# Shaping a minibinder against 2-dehydropantoate 2-reductase

The target, 2-dehydropantoate 2-reductase: MTEDFEIKNVWICGVGGVGGYFGGRVAYNIQRFNADELKVFFLARGMHLDQIKKNGLKLLKEDGEKIYCHPTLASKDIQNFPPPDLCLICVKSYDLKPLINTIQNEVSDSTVIIPLMNGIDIYERIRKILKKCVVLPSCVYVGSHIEKPGYVIQTGNPGFFKCGPDPKFPDFNPKPIIDFFEKMNIEMNWQENPYPAIWKKYLLVASFALVSAKTNQTLGEIIESEKSKKVLEEIMEEIVAIAEKHGVKLEDTIIPDTIEFCRDYPEVKPSYARDIEKGKKNEGDLFGGTIIRMGKELGVPTPRTKSIYNEST

The starting binder, 64 residues long: SIETMTREEAEAALAYHQKKYAALTRKYYANGEEYEDDKANPELAETKDILIRLYDRLAELDAQ

Modelled complex:
Amino acid sequence: MTEDFEIKNVWICGVGGVGGYFGGRVAYNIQRFNADELKVFFLARGMHLDQIKKNGLKLLKEDGEKIYCHPTLASKDIQNFPPPDLCLICVKSYDLKPLINTIQNEVSDSTVIIPLMNGIDIYERIRKILKKCVVLPSCVYVGSHIEKPGYVIQTGNPGFFKCGPDPKFPDFNPKPIIDFFEKMNIEMNWQENPYPAIWKKYLLVASFALVSAKTNQTLGEIIESEKSKKVLEEIMEEIVAIAEKHGVKLEDTIIPDTIEFCRDYPEVKPSYARDIEKGKKNEGDLFGGTIIRMGKELGVPTPRTKSIYNEST
Amino acid sequence: SIETMTREEAEAALAYHQKKYAALTRKYYANGEEYEDDKANPELAETKDILIRLYDRLAELDAQ
Repeated sequence: MTEDFEIKNVWICGVGGVGGYFGGRVAYNIQRFNADELKVFFLARGMHLDQIKKNGLKLLKEDGEKIYCHPTLASKDIQNFPPPDLCLICVKSYDLKPLINTIQNEVSDSTVIIPLMNGIDIYERIRKILKKCVVLPSCVYVGSHIEKPGYVIQTGNPGFFKCGPDPKFPDFNPKPIIDFFEKMNIEMNWQENPYPAIWKKYLLVASFALVSAKTNQTLGEIIESEKSKKVLEEIMEEIVAIAEKHGVKLEDTIIPDTIEFCRDYPEVKPSYARDIEKGKKNEGDLFGGTIIRMGKELGVPTPRTKSIYNEST
Repeated sequence: SIETMTREEAEAALAYHQKKYAALTRKYYANGEEYEDDKANPELAETKDILIRLYDRLAELDAQ
């Protein structure tokens, strides 16, 4: 089985900020490196899809360079794609269940799924529906968004992600995946135990998202406000307590370390806060709901998260 | 004014604003968090807008 695994067909499911960045770079580098045996397929919709089909995807990178990214095919209908060897899932959490329901009969048993999403229960959400395939637990580091149809903008540092073995397949050989992303000039960090990184990223993202959604503060404003910082730390403590009960060991200094890291990015405002402000669909269930449900399941009190989440919803 | 630049002017402006954009974006955490609100960082928003317009102008010149 492992000897026959070869990446030829790649699906990018969701071509928003994350999918546009990573999927766009795959499409761009296939052409630049003359990797004619590799095919990349964008699952997208609406005017964004229309522009990608007409002009390709435009990606403005963090260094101010614009690149033109031409997938093998972009479609709203996965039945137009060959079965994938590798599938990058790059949707918001509220679109995950519908997506998995749609693709489960179209992927092959040997398909590798990498969810480029930041959440502590993403793997479990996928596995509730998808019983086949290899699913690599992961977390992602990129600031990017759709500026207008067919145009994605990336800010901050170059994007990368971390992933590790599917607990159902502990003997999975990651070399084909590592080699693929190296060939695409995309930083992927393989981790034998990915869960500390997943929980560390979630700690930052969920806690600041919940506080910012209530207060409309940036990261720096939260840290400099005695009242907001206290709420932030209490939410972080609840997440850390859940991680411990869940069997994930985090560094004893993770809370102050996360806060000190965020001091370097004082003008950032979480996308969740902006989505709430604009009345858009939002990831509240992933950031607030997941904490509350896991706390209840594991016997960990989450009063601060519950209070701030109920006020925001 | 961007929309009337010569190719040489647009290319020089592009190089300048690419460096400015790169410097400004380093202020933002890359793990899915970024500004969308121009009120929060108007200099970054303006530089982004200038880059988009410069690329559009260069595409216009390429079509001539």

The binder meets the target with two helices and the loop between them. Helix 1 lies against target Leu60, Glu62, Gly64 and Thr155. The loop reaches the target strand from Tyr141 to His145 and the stretch from Tyr265 to Arg274. On helix 2, binder Lys48 pairs with target Glu147, and binder Tyr55 sits beside target Gly64 to Lys66.

Every structure and binding outcome here comes from prediction, with nothing measured. Each trial makes one or more swaps in the parent, the best design so far, and is compared with it.

## The loop's entrance and the flanking helices

What does Y29M/Y55T do? Predicted binding is weaker, so the starting design remains the parent. In the parent, binder Tyr29 rests on target Tyr265, while binder Tyr55 lies against target Glu65 and Lys66 and hydrogen-bonds to the backbone of Gly64 and Lys66. The variant cannot be placed reliably on the target. Losing the aromatic rings is a plausible cause, but the swaps cannot be judged separately.

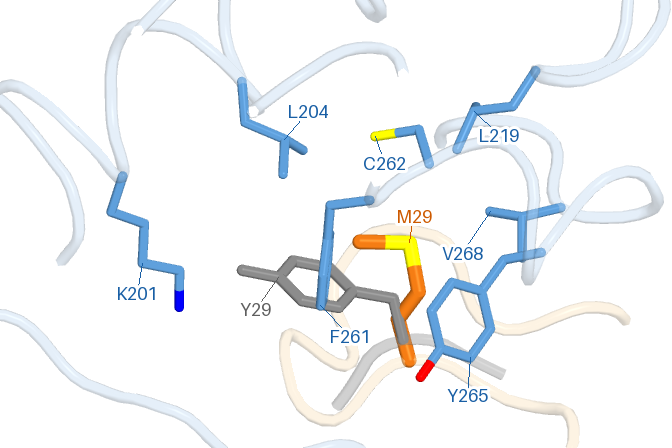
Y29M near target Phe261, Tyr265 and Val268, with the old side chain in gray, the new one in orange and target residues in blue. Dashes in these pictures mark polar contacts in a single prediction; a bond that most other predictions lack is treated as absent in the text.

How does T25N, in helix 1, fare? The swap is computed to be favorable and is carried forward. Binder Thr25 touches only target Thr155. Asn25 keeps that contact and also reaches target Glu62 and Gly156, hydrogen-bonding to the backbone of each. An amide can both donate and accept hydrogen bonds, which probably suits it to bridging these target loops, even though binder Asn31 lets go of target Lys201.

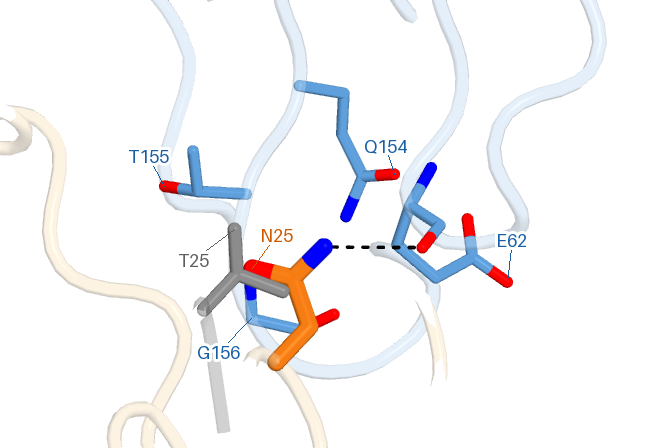
T25N with target Glu62, Thr155 and Gly156.

What happens with Y29P in the loop? Predicted binding is much stronger, and this variant becomes the parent. Binder Tyr29, which by now leans on target Gly156, gives way to a proline that nestles against target Phe261 and Tyr265. Nearby, the backbone of binder Tyr28 bonds to target Asn157, and binder Ala30 meets target Tyr141. Proline offers the aromatic rings a compact nonpolar surface, and its stiffness may hold its neighbors in place.

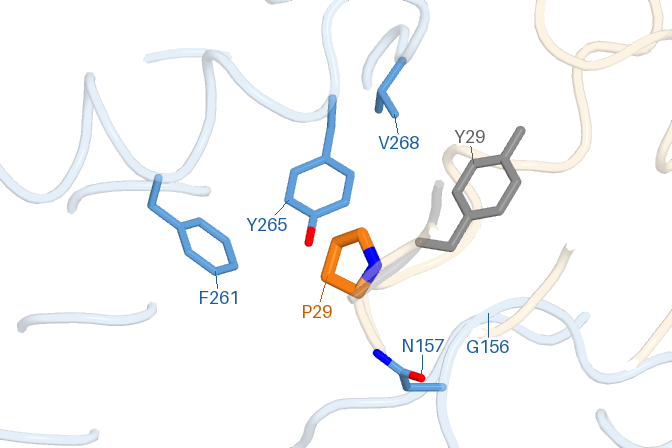
Y29P with target Gly156, Asn157, Phe261 and Tyr265.

What comes of T4E/Y28F? Predicted binding is essentially unchanged, and the parent is kept. Binder position 4 has no lasting contact with the target in either form. Without the tyrosine hydroxyl, binder Phe28 loses touch with target Glu267, but it still rests on target Tyr265 and pairs backbones with Asn157. The hydrogen bond to Glu267 therefore seems dispensable.

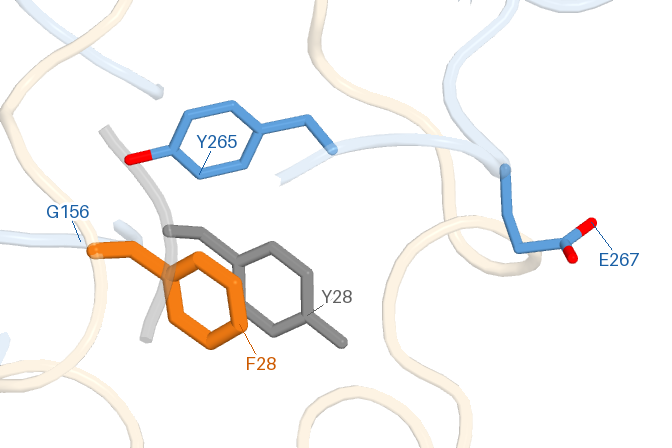
Y28F beside target Tyr265 and Glu267.

What about Y55D, in helix 2? It is computed to be strongly unfavorable and is dropped. Binder Asp55 forms a salt bridge with target Lys66, but gives up the tyrosine's contact with target Glu65 and its hydrogen bonds to the backbone of Gly64 and Lys66. A charge pair apparently cannot replace the ring's reach and surface.

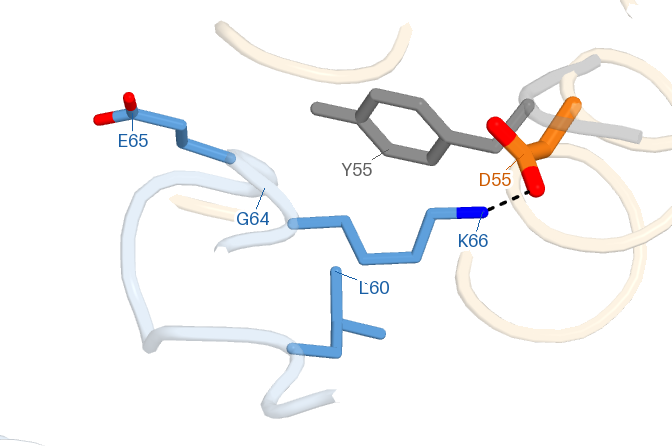
Y55D with target Gly64, Glu65 and Lys66.

How does G32L/L51W compare? Predicted binding is much weaker, so the parent stands. There, the backbone of binder Gly32 pairs with that of target Val142, and binder Leu51 in helix 2 touches target Leu60. The variant has no trustworthy placement. Both swaps add bulk where the chains already meet, so either could cause crowding.

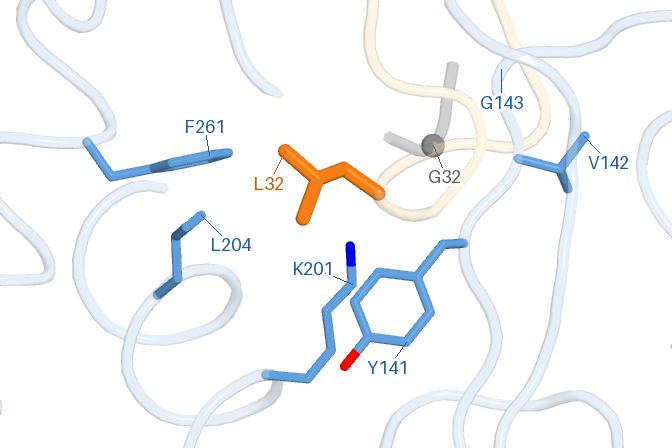
G32L laid onto the parent's pose, near target Tyr141, Val142 and Lys201.

What does Y55Q change? The swap weakens predicted binding and is not kept. Binder Gln55 still bonds to the backbone of target Gly64 and adds a hydrogen bond to target Tyr151. However, the backbone bond to target Lys66 and the contact with Glu65 disappear, as does the bond from binder Gly32 to target Val142. Like aspartate, glutamine seems to supply polar contacts without matching the tyrosine's fit.

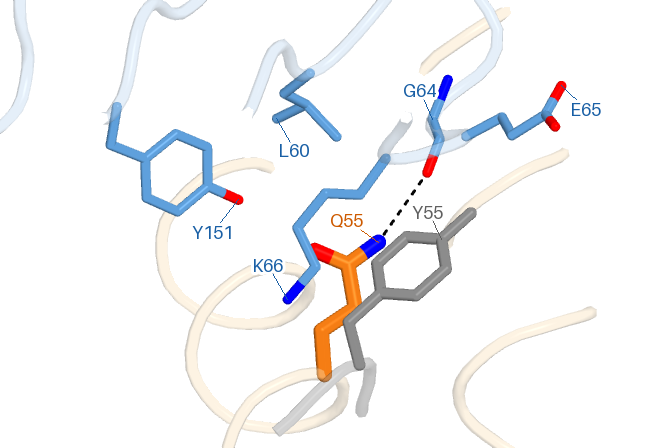
Y55Q with target Gly64, Lys66 and Tyr151.

## Helix 1 and the target loops around Glu62 and Gly156

What is the effect of N25S? It is computed to be unfavorable, so Asn25 stays. Binder Ser25 holds target Gly156 only through its backbone and no longer reaches target Glu62. Binder Tyr28 also loses its bonds to target Asn157, and binder Pro29 trades target Phe261 for Val268. Serine is probably too short to bridge the target loops as fully as asparagine.

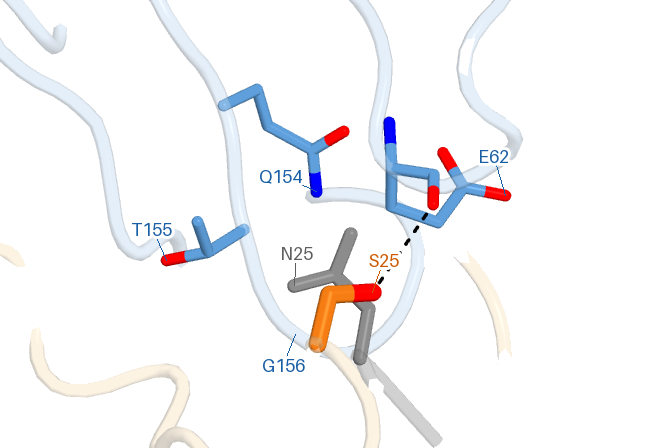
N25S with target Glu62, Thr155 and Gly156.

And A22F/N25S? Predicted binding is far weaker, and neither swap is retained. In the parent, binder Ala22 sits against target Asp63, one helical turn from binder Asn25. The variant's position is too uncertain for its contacts to be read. Since serine alone costs less, the phenylalanine probably adds a penalty, perhaps through its bulk.

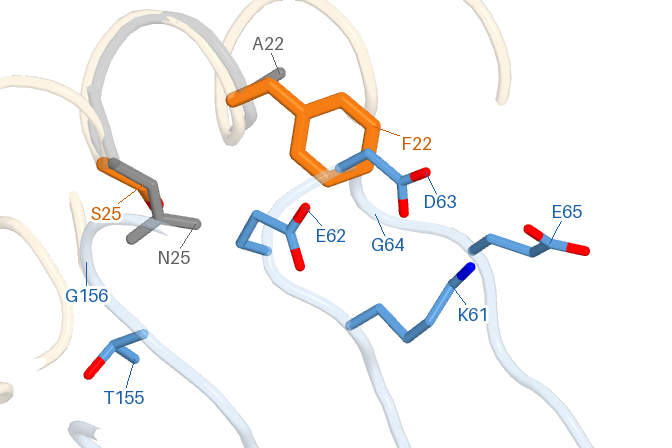
A22F/N25S laid onto the parent's pose, near target Glu62, Asp63 and Gly156.

Where does A22L/N25T lead? This pair is computed to be highly unfavorable, leaving the parent in place. Again no dependable arrangement emerges. Returning to threonine presumably forfeits the bonds from binder Asn25 to target Glu62 and Gly156, while leucine may crowd target Asp63.

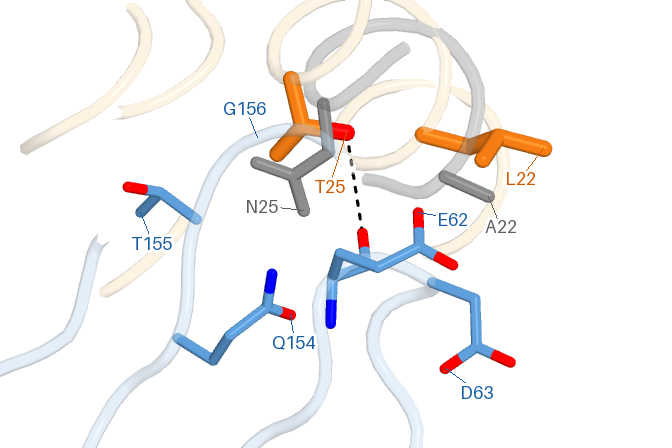
A22L/N25T with target Glu62, Asp63, Thr155 and Gly156.

How does A22L/A40I fare? Predicted binding is weaker, and the pair is set aside. Binder Leu22 still touches target Asp63, but in the loop, binder Ile40 only grazes target Glu267, where alanine rests in the parent. The binder shifts, gaining salt bridges to target Lys201 and Lys148 while its Ala30 leaves target Tyr141 and Phe160. Either larger side chain could be behind the shift.

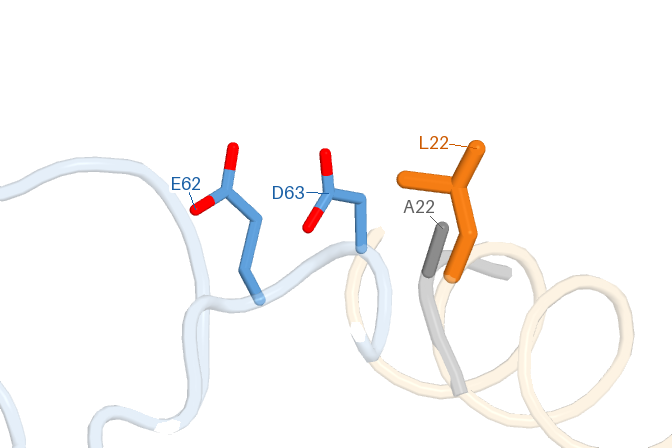
A22L beside target Glu62 and Asp63.

What does A22H do alone? It is computed to be unfavorable, so Ala22 remains. Binder His22 touches target Glu62 as well as Asp63, and binder Glu34 gains a salt bridge to target Lys92, while binder Tyr55 loses contact with target Glu65. These contacts do not clearly explain the result. Still, every variant with a larger residue at binder position 22 fares worse, which suggests limited room.

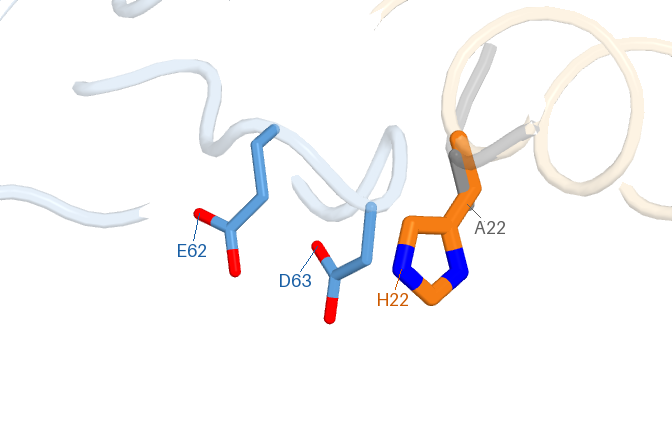
A22H beside target Glu62 and Asp63.

## The body of the loop and its neighboring helices

What follows from N25S/A30E? Predicted binding is much weaker, and the parent is unchanged. Binder Ala30 lies against target Tyr141 and Phe160. Glu30 keeps the first, leaves the second, and meets target Val142, Asn157 and Lys201. Binder Ser25 bonds to target Glu62 and Gly156 without the asparagine's close packing, and binder Tyr28 again loses its bonds to target Asn157. The loss exceeds that of serine alone, so a carboxylate probably suits this aromatic patch poorly.

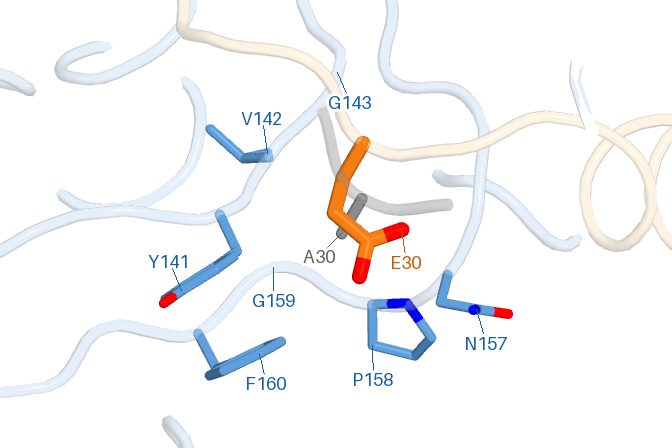
A30E with target Tyr141, Val142, Asn157 and Phe160.

What about Y35F/D38L? Predicted binding is stronger, and both swaps are carried forward. Binder Tyr35 touches target Thr155 and Val268, whereas Phe35 settles against target Leu204 and Leu219, nonpolar partners that should suit a ring without a hydroxyl. Binder Asp38 has no steady partner, and Leu38 only brushes target His145 and Thr155. Elsewhere, the loop gains hydrogen bonds to target Val142 and Asn118 and loses those from binder Tyr28 to target Asn157. Neither swap is tested alone, so the gain belongs to the pair.

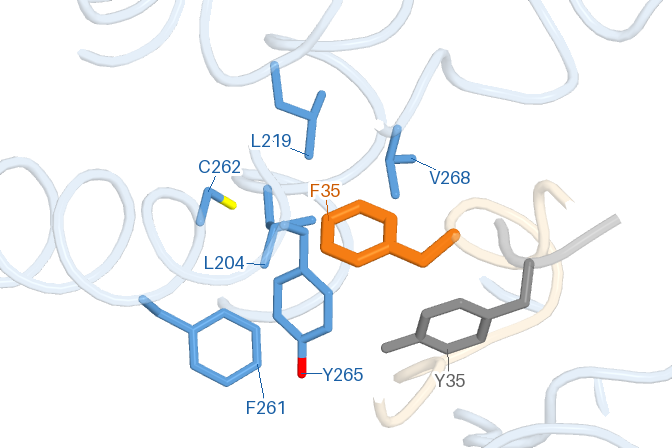
Y35F, with the old binder laid onto the new pose, near target Leu204, Leu219 and Val268.

How does D37Y/A59E compare? The pair is computed to be favorable and is kept. Binder Asp37 has a salt bridge to target Arg274 and a hydrogen bond to the backbone of Lys269. Tyr37 gives these up, stays on target Val268 and spreads over Thr155 and Gly156. In helix 2, where Ala59 has no lasting contact, binder Glu59 forms a salt bridge with target Lys66 and a hydrogen bond with Tyr68. Binder Tyr28 also regains its bonds to target Asn157. The broader packing, the new polar contacts or both may account for the gain.

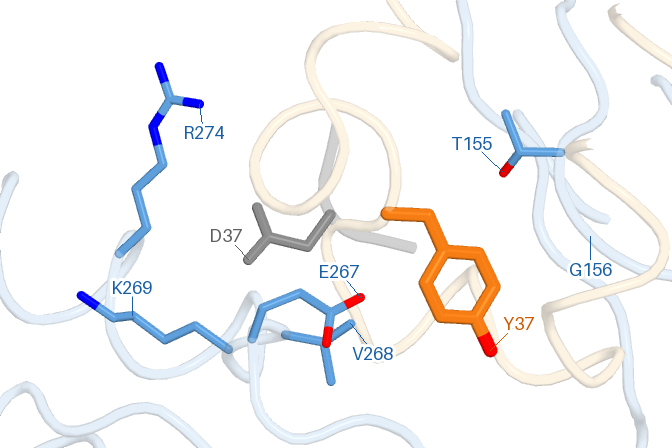
D37Y with target Thr155, Gly156, Val268 and Arg274.

## The whole interface

The best design carries T25N/Y29P/Y35F/D37Y/D38L/A59E, and its predicted binding is much stronger than that of the start, with a confidently modelled interface.

Its sequence: SIETMTREEAEAALAYHQKKYAALNRKYPANGEEFEYLKANPELAETKDILIRLYDRLEELDAQ

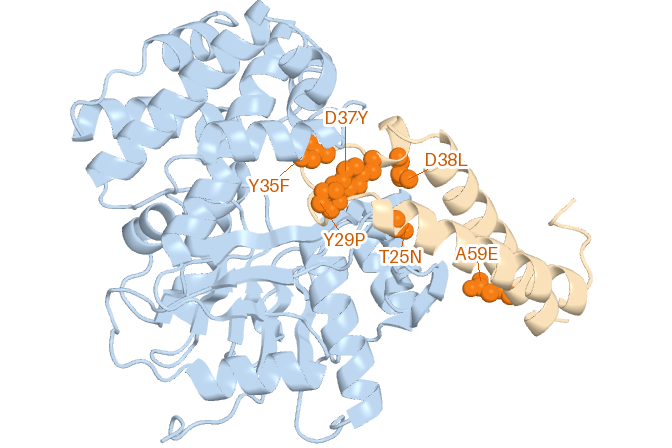
The final complex, with the target in pale blue, the binder in pale orange and the side chains that differ from the start as orange spheres.

On the binder's helices, the predictions favor side chains that reach the target's backbone while packing beside it: asparagine at 25, between target Glu62 and Gly156, and tyrosine at 55, along target Gly64 to Lys66. In the loop they favor proline at 29, against target Phe261 and Tyr265. Small alanines appear to suit binder positions 22 and 30.

With evidence only from paired swaps, the predictions also favor binder Phe35 against target Leu204 and Leu219, binder Tyr37 and Leu38 by target Thr155, and binder Glu59 facing target Lys66. They disfavor bulk at binder position 22, serine or threonine at 25, smaller polar residues at 55, enlarging 32 and 51 together, and probably a negative charge at 30.